# Antibody variants against a GntR family transcriptional regulator

The target, a GntR family transcriptional regulator: MNTQLSIDLSSPIPPFEQIRSQLASMISIGALSPGARLSPVRALAADLGVATGTVARAYKELEAAGLVESRRRSGTVVRASSSNSTSSAAAQREVSEAIEELLLSSRRAGFGSETILALLRARLQQEKWQ

The starting antibody Fv, with heavy (HC) and light (LC) chains each numbered sequentially: VH: QVQLQQSGPRLVRPSQTLSLTCAISGDSISKRTYAWSWIRQSPSRGLEWLGRTYYTDYSHNDYAVSVKSRITVNPDTSRNQFTLQLNSVTPEDTALYYCARSDFRRDHYYFDYWGQGTLVTVSS VL: QSALTQPASVSGSPGQSITISCTGTSSDNVDIDDVSWYQQHPDKAPKVLLYDVSKRPSGVSSRFSGSKSGNTASLTISGLQAEDQADYHCSSFGDEGLDVFGGGTKLTVL

Folding the sequences together gives this model.
Amino acid sequence: MNTQLSIDLSSPIPPFEQIRSQLASMISIGALSPGARLSPVRALAADLGVATGTVARAYKELEAAGLVESRRRSGTVVRASSSNSTSSAAAQREVSEAIEELLLSSRRAGFGSETILALLRARLQQEKWQ
Amino acid sequence: QVQLQQSGPRLVRPSQTLSLTCAISGDSISKRTYAWSWIRQSPSRGLEWLGRTYYTDYSHNDYAVSVKSRITVNPDTSRNQFTLQLNSVTPEDTALYYCARSDFRRDHYYFDYWGQGTLVTVSS
Amino acid sequence: QSALTQPASVSGSPGQSITISCTGTSSDNVDIDDVSWYQQHPDKAPKVLLYDVSKRPSGVSSRFSGSKSGNTASLTISGLQAEDQADYHCSSFGDEGLDVFGGGTKLTVL
């Protein structure tokens, strides 16, 4: 999946956190592989219709968490090290495939994105998922 | 109402460390949605942002290049305050020092609350 | 010298409109897409007037408006009033997302 971010400015979740968490998830599941370049801060801010400081805050937190690094002339890149050491490429592919199957089944059921998210949220809470 | 109350010495000798404190009332430094900055003002340089701290799981501070080797900004969550330490000061560090907040809850980036200012003179 | 250039002073008469400019340098260290403006009365801390070039926080008069053209942002004060006499500062990001302020503009109301 290409880097596709969605921002809901009416959400109680701050925009910088929406950006940070989506990018962190994409890195975790391998949708953004080590060495991949993130968009320049100002370009992403323009694409999302948010302030530059909002994107800058998100990138700084990703860097502080060790998920990305700033490189002179290369911008911000996904770090090669310490992708979840308990995850393998095969496990990541399995999760990606399960997500695609969920989306296909949801499309057949006529579920919109908010319904899919609400169902997942409810199940995670029911399972007390950490 | 959110208020930022500054304190600290007003006279510092050259080569010493300038230390200022900003105490927060009406809100919490522990909220991840805020960032807390030090900004100074002098006739020759105008307003100059010095650095900021965030409340985050990974301890993160940003510092202006001009002072990065000499500055530390420290949060103190138990006292709901944050401090500025600027080492090895010279008369060029004489300025009116402000603390200020940035609010990241929405898609805004500006300094919405400021302390009252502390004039610090660096002189023999 | 600041990477954002403002005129040192401007003046106007009550009821007139005035404009204060904030120009980024051609060295590409500062972008004006997210300029903020602050008003500062004597012996007071700055107070935000505008962010993201033209957006007003709640409680700021619509007499304050902002725009940009090229690498210059502008603050316009319409219906100038005596209490508008103050210093005005612009700010934006410099390299690596660090904050930068302009040198400030003193507005005199004649």

Every structure and outcome here comes from a model's prediction, not from an experiment.

## The CDR3 loops and their neighbours

The first variant applies HC R32→E/HC D107→L/LC D31→W to the starting design, our initial template. HC R32 forms salt bridges with target E17 and E61, HC D107 hydrogen-bonds to target A51 and T54, and LC D31 pairs with target R42. The resulting binder is predicted to grip the target far less firmly. No reliable pose emerges; repulsion between HC E32 and the target's glutamates is one possible cause.

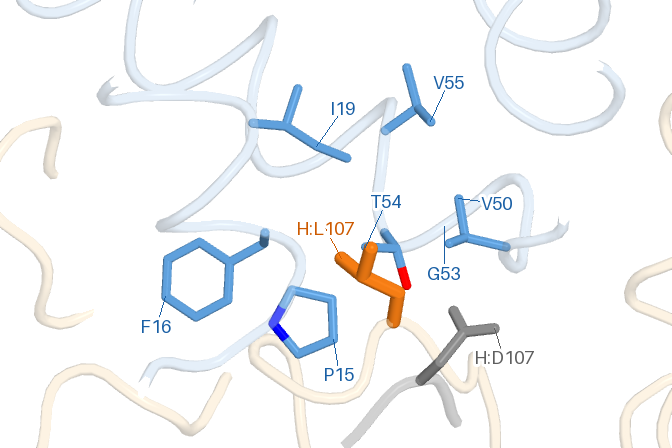
HC D107→L, laid onto the template's pose near target V50, G53 and T54, with the old side chain gray, the new one orange and target residues blue. Only one of the repeated predictions is pictured each time, with dashes for its possible hydrogen bonds; the text counts only contacts that most of the models share.

HC D107→V changes only the aspartate, which lies against target V50 and A51. Taken alone, it may well bind as tightly as the template, according to the prediction, and is not kept. Valine touches target P15 and V50 while its backbone bonds to A51 and T54, suggesting that the carboxylate is dispensable.

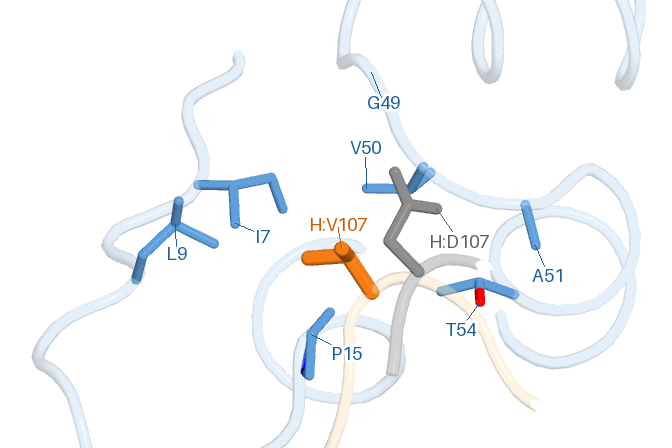
HC D107→V with target P15, V50, A51 and T54.

HC R32→Y/HC T33→S/HC F104→Y replaces the salt-bridging arginine, a threonine grazing target P14 and F16, and a ring resting on target F16 and R57. Under this variant, interaction is expected to be disfavoured. The pose is too uncertain to interpret, though tyrosine cannot supply the arginine's charge.

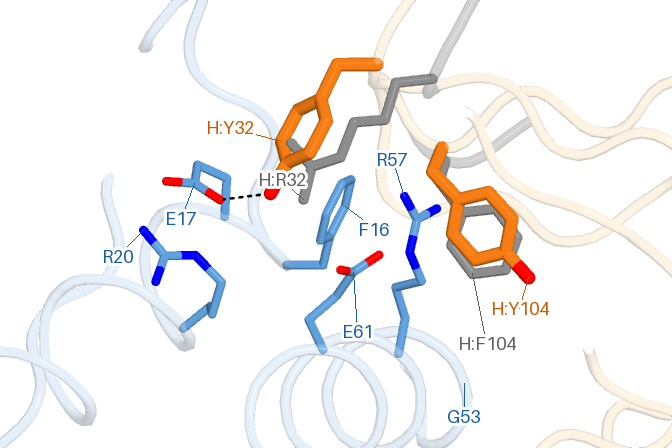
HC R32→Y/HC F104→Y with target F16, E17, R57 and E61.

In HC R105→Y/HC D107→Q/LC D31→S, the outgoing arginine only brushes target P14 and P15, while the aspartates engage target A51 and R42, respectively. These replacements yield a binder modelled to grip less firmly than the template. Without a dependable structure, the cause stays open.

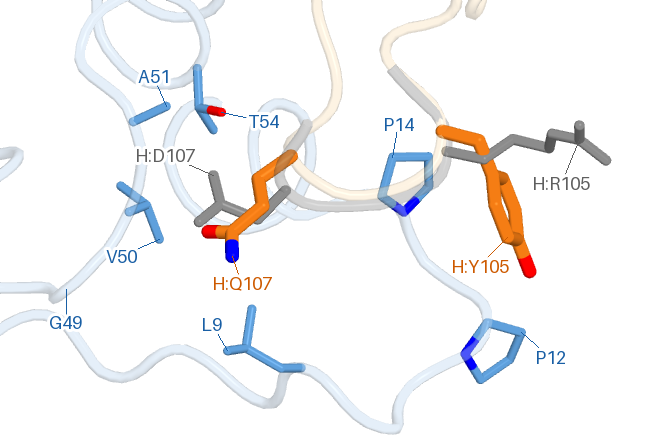
HC R105→Y/HC D107→Q with target P14, V50, A51 and T54.

LC F93→Y adds a hydroxyl to the ring lying on target T52 and G53. Under this variant, interaction is predicted to be largely unaffected, so the template remains. Tyrosine keeps only the contact with target G53, while LC D34 gains a hydrogen bond to the backbone of target T52, possibly an even trade.

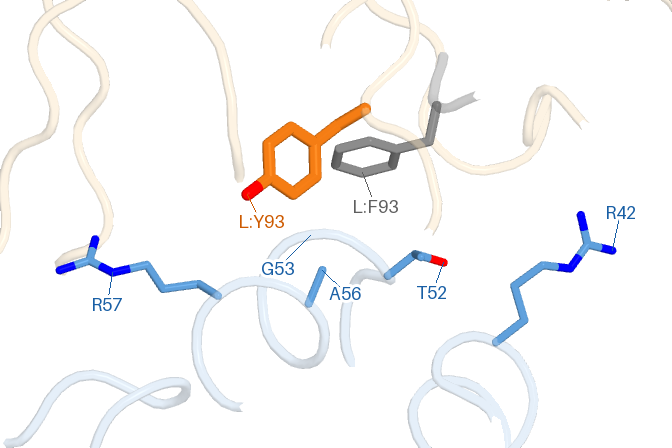
LC F93→Y with target R42, T52 and G53.

HC R105→S shortens the arginine beside target P14 and P15. Taken alone, it is predicted to bind more tightly, and the variant becomes the template. Serine skims the prolines just as lightly, and HC H60 loses its contact with target K60, so the contacts do not explain the gain. Shedding a long, flexible, charged side chain that does little may help.

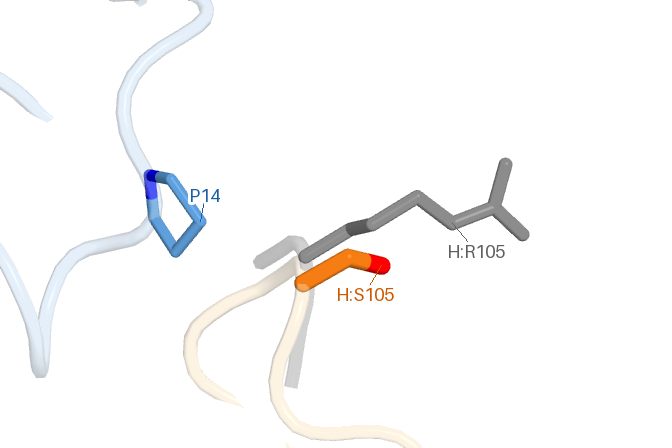
HC R105→S beside target P14.

## Around target K60 and F16

HC H60→F/LC G94→T replaces a histidine resting on target A64 and a glycine with no lasting target contact. Interaction is computed to be favoured, and both replacements join the template. The phenylalanine spans target K60, E61 and A64, the threonine grazes target T52, and the backbone of LC E96 gains a hydrogen bond to target K60. A nonpolar ring plausibly suits the hydrocarbon stems of lysine and glutamate, although either replacement could be responsible.

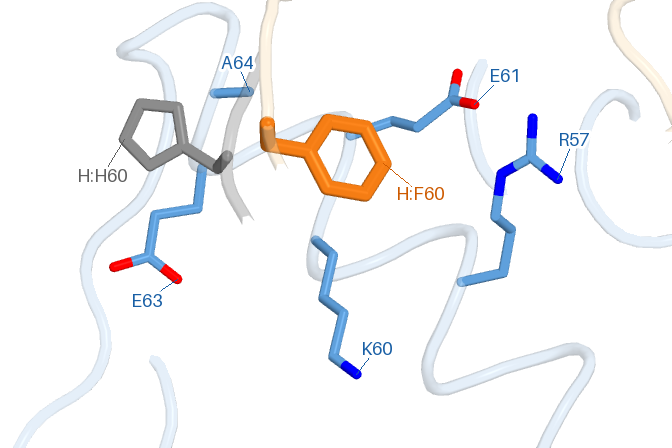
HC H60→F with target K60, E61 and A64.

HC R32→S/HC T33→D/HC R52→K alters the partner of target E17 and E61, a threonine now seated on target P14, and an arginine without a stable target partner. This yields a binder expected to hold less firmly than the template. Serine keeps the backbone hydrogen bond to target R57 but loses the salt bridges and the packing against F16. The aspartate makes only glancing contact, and the lysine none that persists. The lost charge pairs are a likely contributor.

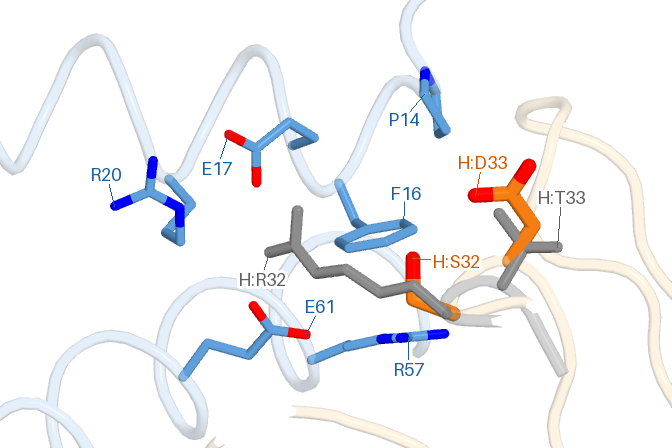
HC R32→S/HC T33→D with target P14, F16, E17 and E61.

LC L98→K puts a charge in place of a leucine that has no consistent contact with the target. On its own, it is predicted to bind less tightly than the template. The new lysine sits near target K60, whose hydrogen bond to LC E96 disappears. Repulsion between the lysines is the probable reason.

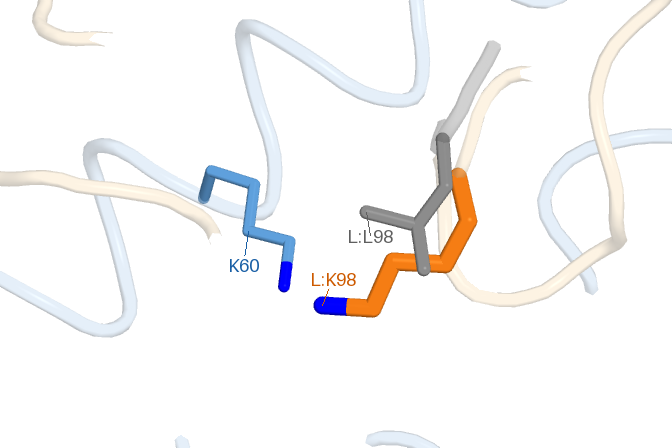
LC L98→K beside target K60.

HC T33→F enlarges the residue lying on target P14. Under this variant, the modelled interaction is disfavoured. The ring reaches target F16 as well as P14, so lost contact is not the explanation; perhaps this spot accommodates bulk poorly.

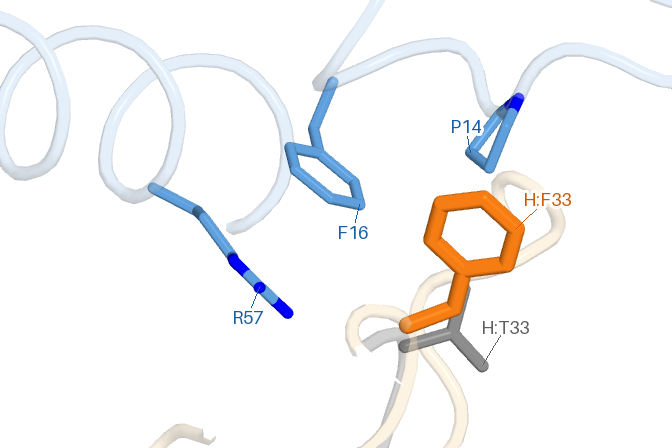
HC T33→F with target P14, F16 and R57.

## The light chain at target R42 and T52

LC D34→I/LC G97→N replaces an aspartate that touches target A51 and hydrogen-bonds to T52, along with a glycine skimming target A56 and K60. The pair yields a binder with a weaker predicted grip. Isoleucine retains only the contact with target A51, asparagine meets target A56, and LC F93 leaves target G53. Losing the hydrogen bonds to target T52 may matter, but neither replacement is tested separately.

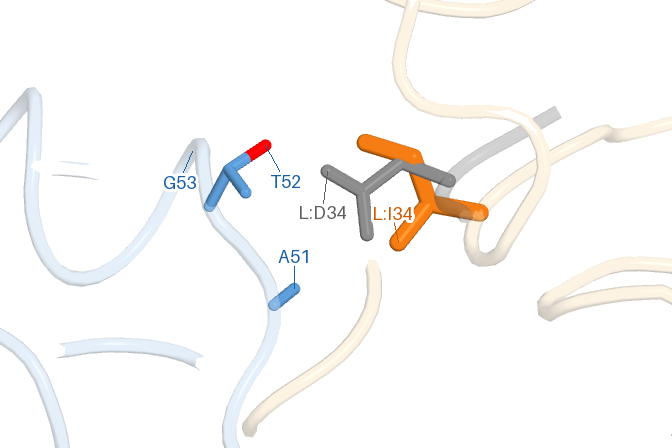
LC D34→I with target A51, T52 and G53.

LC D34→Y exchanges the same partner of target A51 and T52 for a polar aromatic residue. By itself, it is expected to bind about as tightly as the template, which stays unchanged. Tyrosine covers target V50 and A51 and bonds to the G49 backbone, while LC D31 and LC T94 pick up hydrogen bonds to target T52. The new bonds seem to offset the old.

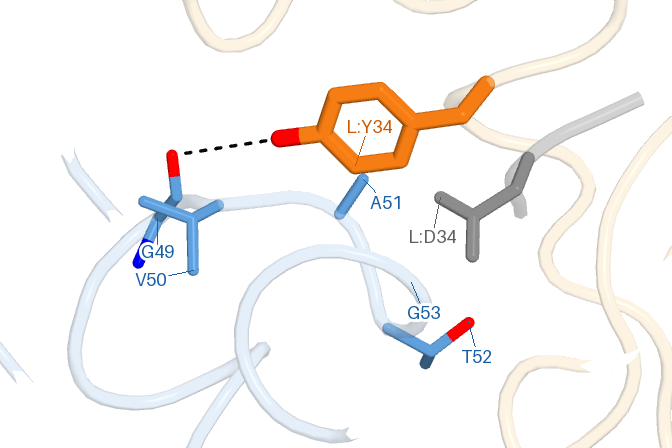
LC D34→Y with target G49, V50, A51 and T52.

LC D95→E/LC G97→Y lengthens an aspartate salt-bridged to target R42 and adds a ring at the glycine near target A56 and K60. Interaction is predicted to be essentially unaffected, and the template stands. The glutamate disengages, whereas the tyrosine settles against target V41 and A56. Added packing may balance the missing salt bridge and the contacts lost at LC D34 and LC F93.

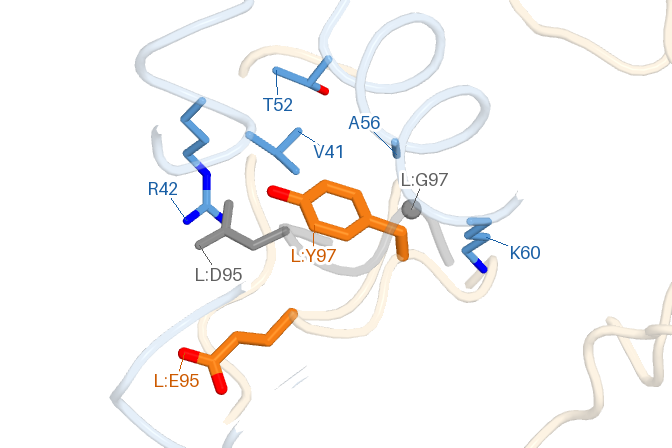
LC D95→E/LC G97→Y with target V41, R42 and A56.

## Both chains across the target's helices

HC R32→Y/HC F60→R/LC D31→T changes the arginine paired with target E17 and E61, the ring over target K60, E61 and A64, and an aspartate that now simply leans on target R42. The resulting binder is computed to grip less firmly than the template. Tyrosine contacts target P14 and F16 without salt bridges, the new arginine scarcely reaches target K60 and A64, and threonine still touches target R42. The heavy-chain losses look the likelier cause.

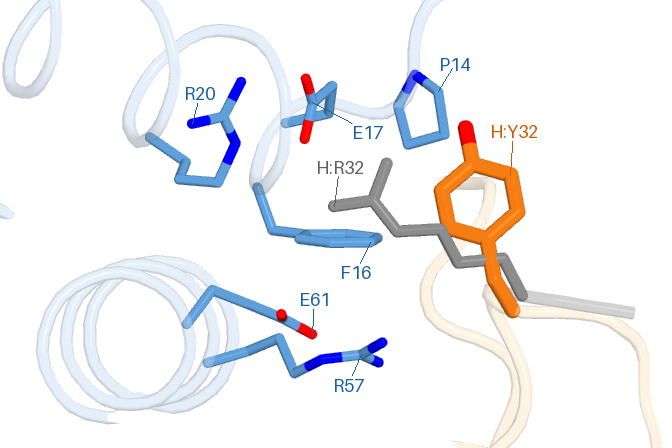
HC R32→Y with target P14, F16, E17 and E61.

HC F60→V/LC D31→A/LC F93→D trims that ring and that aspartate, and replaces a phenylalanine lying on target G53. Taken together, the replacements are predicted to tighten binding, and all enter the template. Valine still meets target K60 and E61, and alanine target R42. LC D93 rests on target T52, hydrogen-bonds to the G53 backbone, and uses its own backbone to bond to R42. Nearby, HC F104 and HC H108 gain packing, while HC D107 trades its side-chain hydrogen bonds for a backbone one. Aspartate may suit the exposed target backbone better than a ring does, though its share is not isolated.

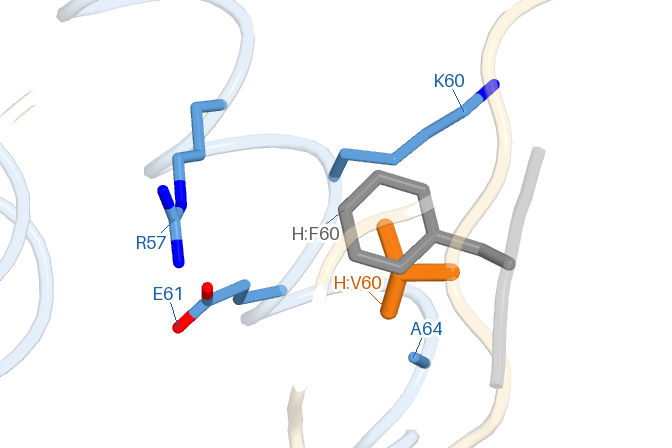
HC F60→V with target K60, E61 and A64.

HC T33→H/HC F104→P/LC D93→Y replaces the threonine on target P14, the ring against target F16, T54 and R57, and the aspartate bonded to target G53. Under this variant, interaction is expected to be strongly disfavoured. No trustworthy pose is available, but proline removes an aromatic surface and could distort the loop, while the other replacements add bulk.

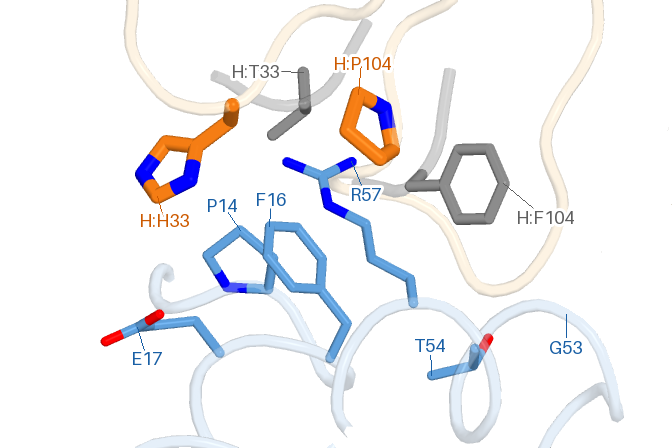
HC T33→H/HC F104→P with target P14, F16, T54 and R57.

## The whole interface

The best design carries HC H60→V/HC R105→S/LC D31→A/LC F93→D/LC G94→T. It is predicted to bind far better than the start, with moderate confidence in the modelled interface.

Its sequence: VH: QVQLQQSGPRLVRPSQTLSLTCAISGDSISKRTYAWSWIRQSPSRGLEWLGRTYYTDYSVNDYAVSVKSRITVNPDTSRNQFTLQLNSVTPEDTALYYCARSDFSRDHYYFDYWGQGTLVTVSS VL: QSALTQPASVSGSPGQSITISCTGTSSDNVAIDDVSWYQQHPDKAPKVLLYDVSKRPSGVSSRFSGSKSGNTASLTISGLQAEDQADYHCSSDTDEGLDVFGGGTKLTVL

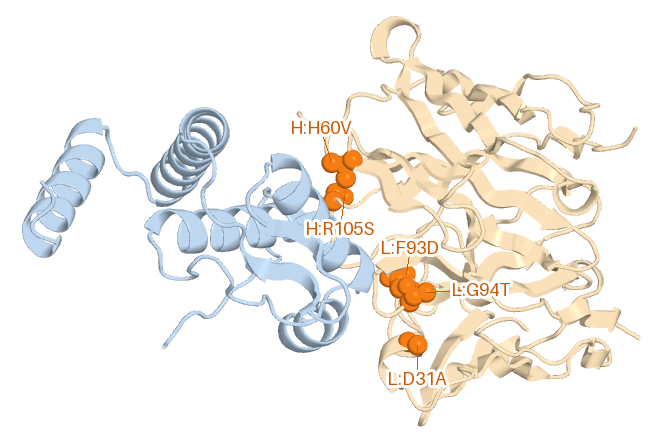
The final complex, with the target pale blue, the binder pale orange and side chains that differ from the start as orange spheres.

The predictions favour a heavy chain with arginine at HC 32 to pair with target E17 and E61, and phenylalanine at HC 104 against target F16 and R57. Every variant lacking either fares worse, though always alongside other replacements. A nonpolar residue appears to suit HC 60, and small ones HC 33 and HC 105, while HC 107 accepts aspartate or valine. HC Y54, Y58 and D62 also contact the target's helical stretch from R57 to A65, but remain untested.

On the light chain, the favoured arrangement is a polar network around target R42, T52 and G53, built from aspartates at LC 34, 93 and 95 and the backbone of LC T94. Tyrosine serves about equally at LC 34, and LC 31 needs no charge in the best design. The predictions argue against placing positive charge beside target K60, putting a ring at HC 33, or giving up the salt bridges of HC R32.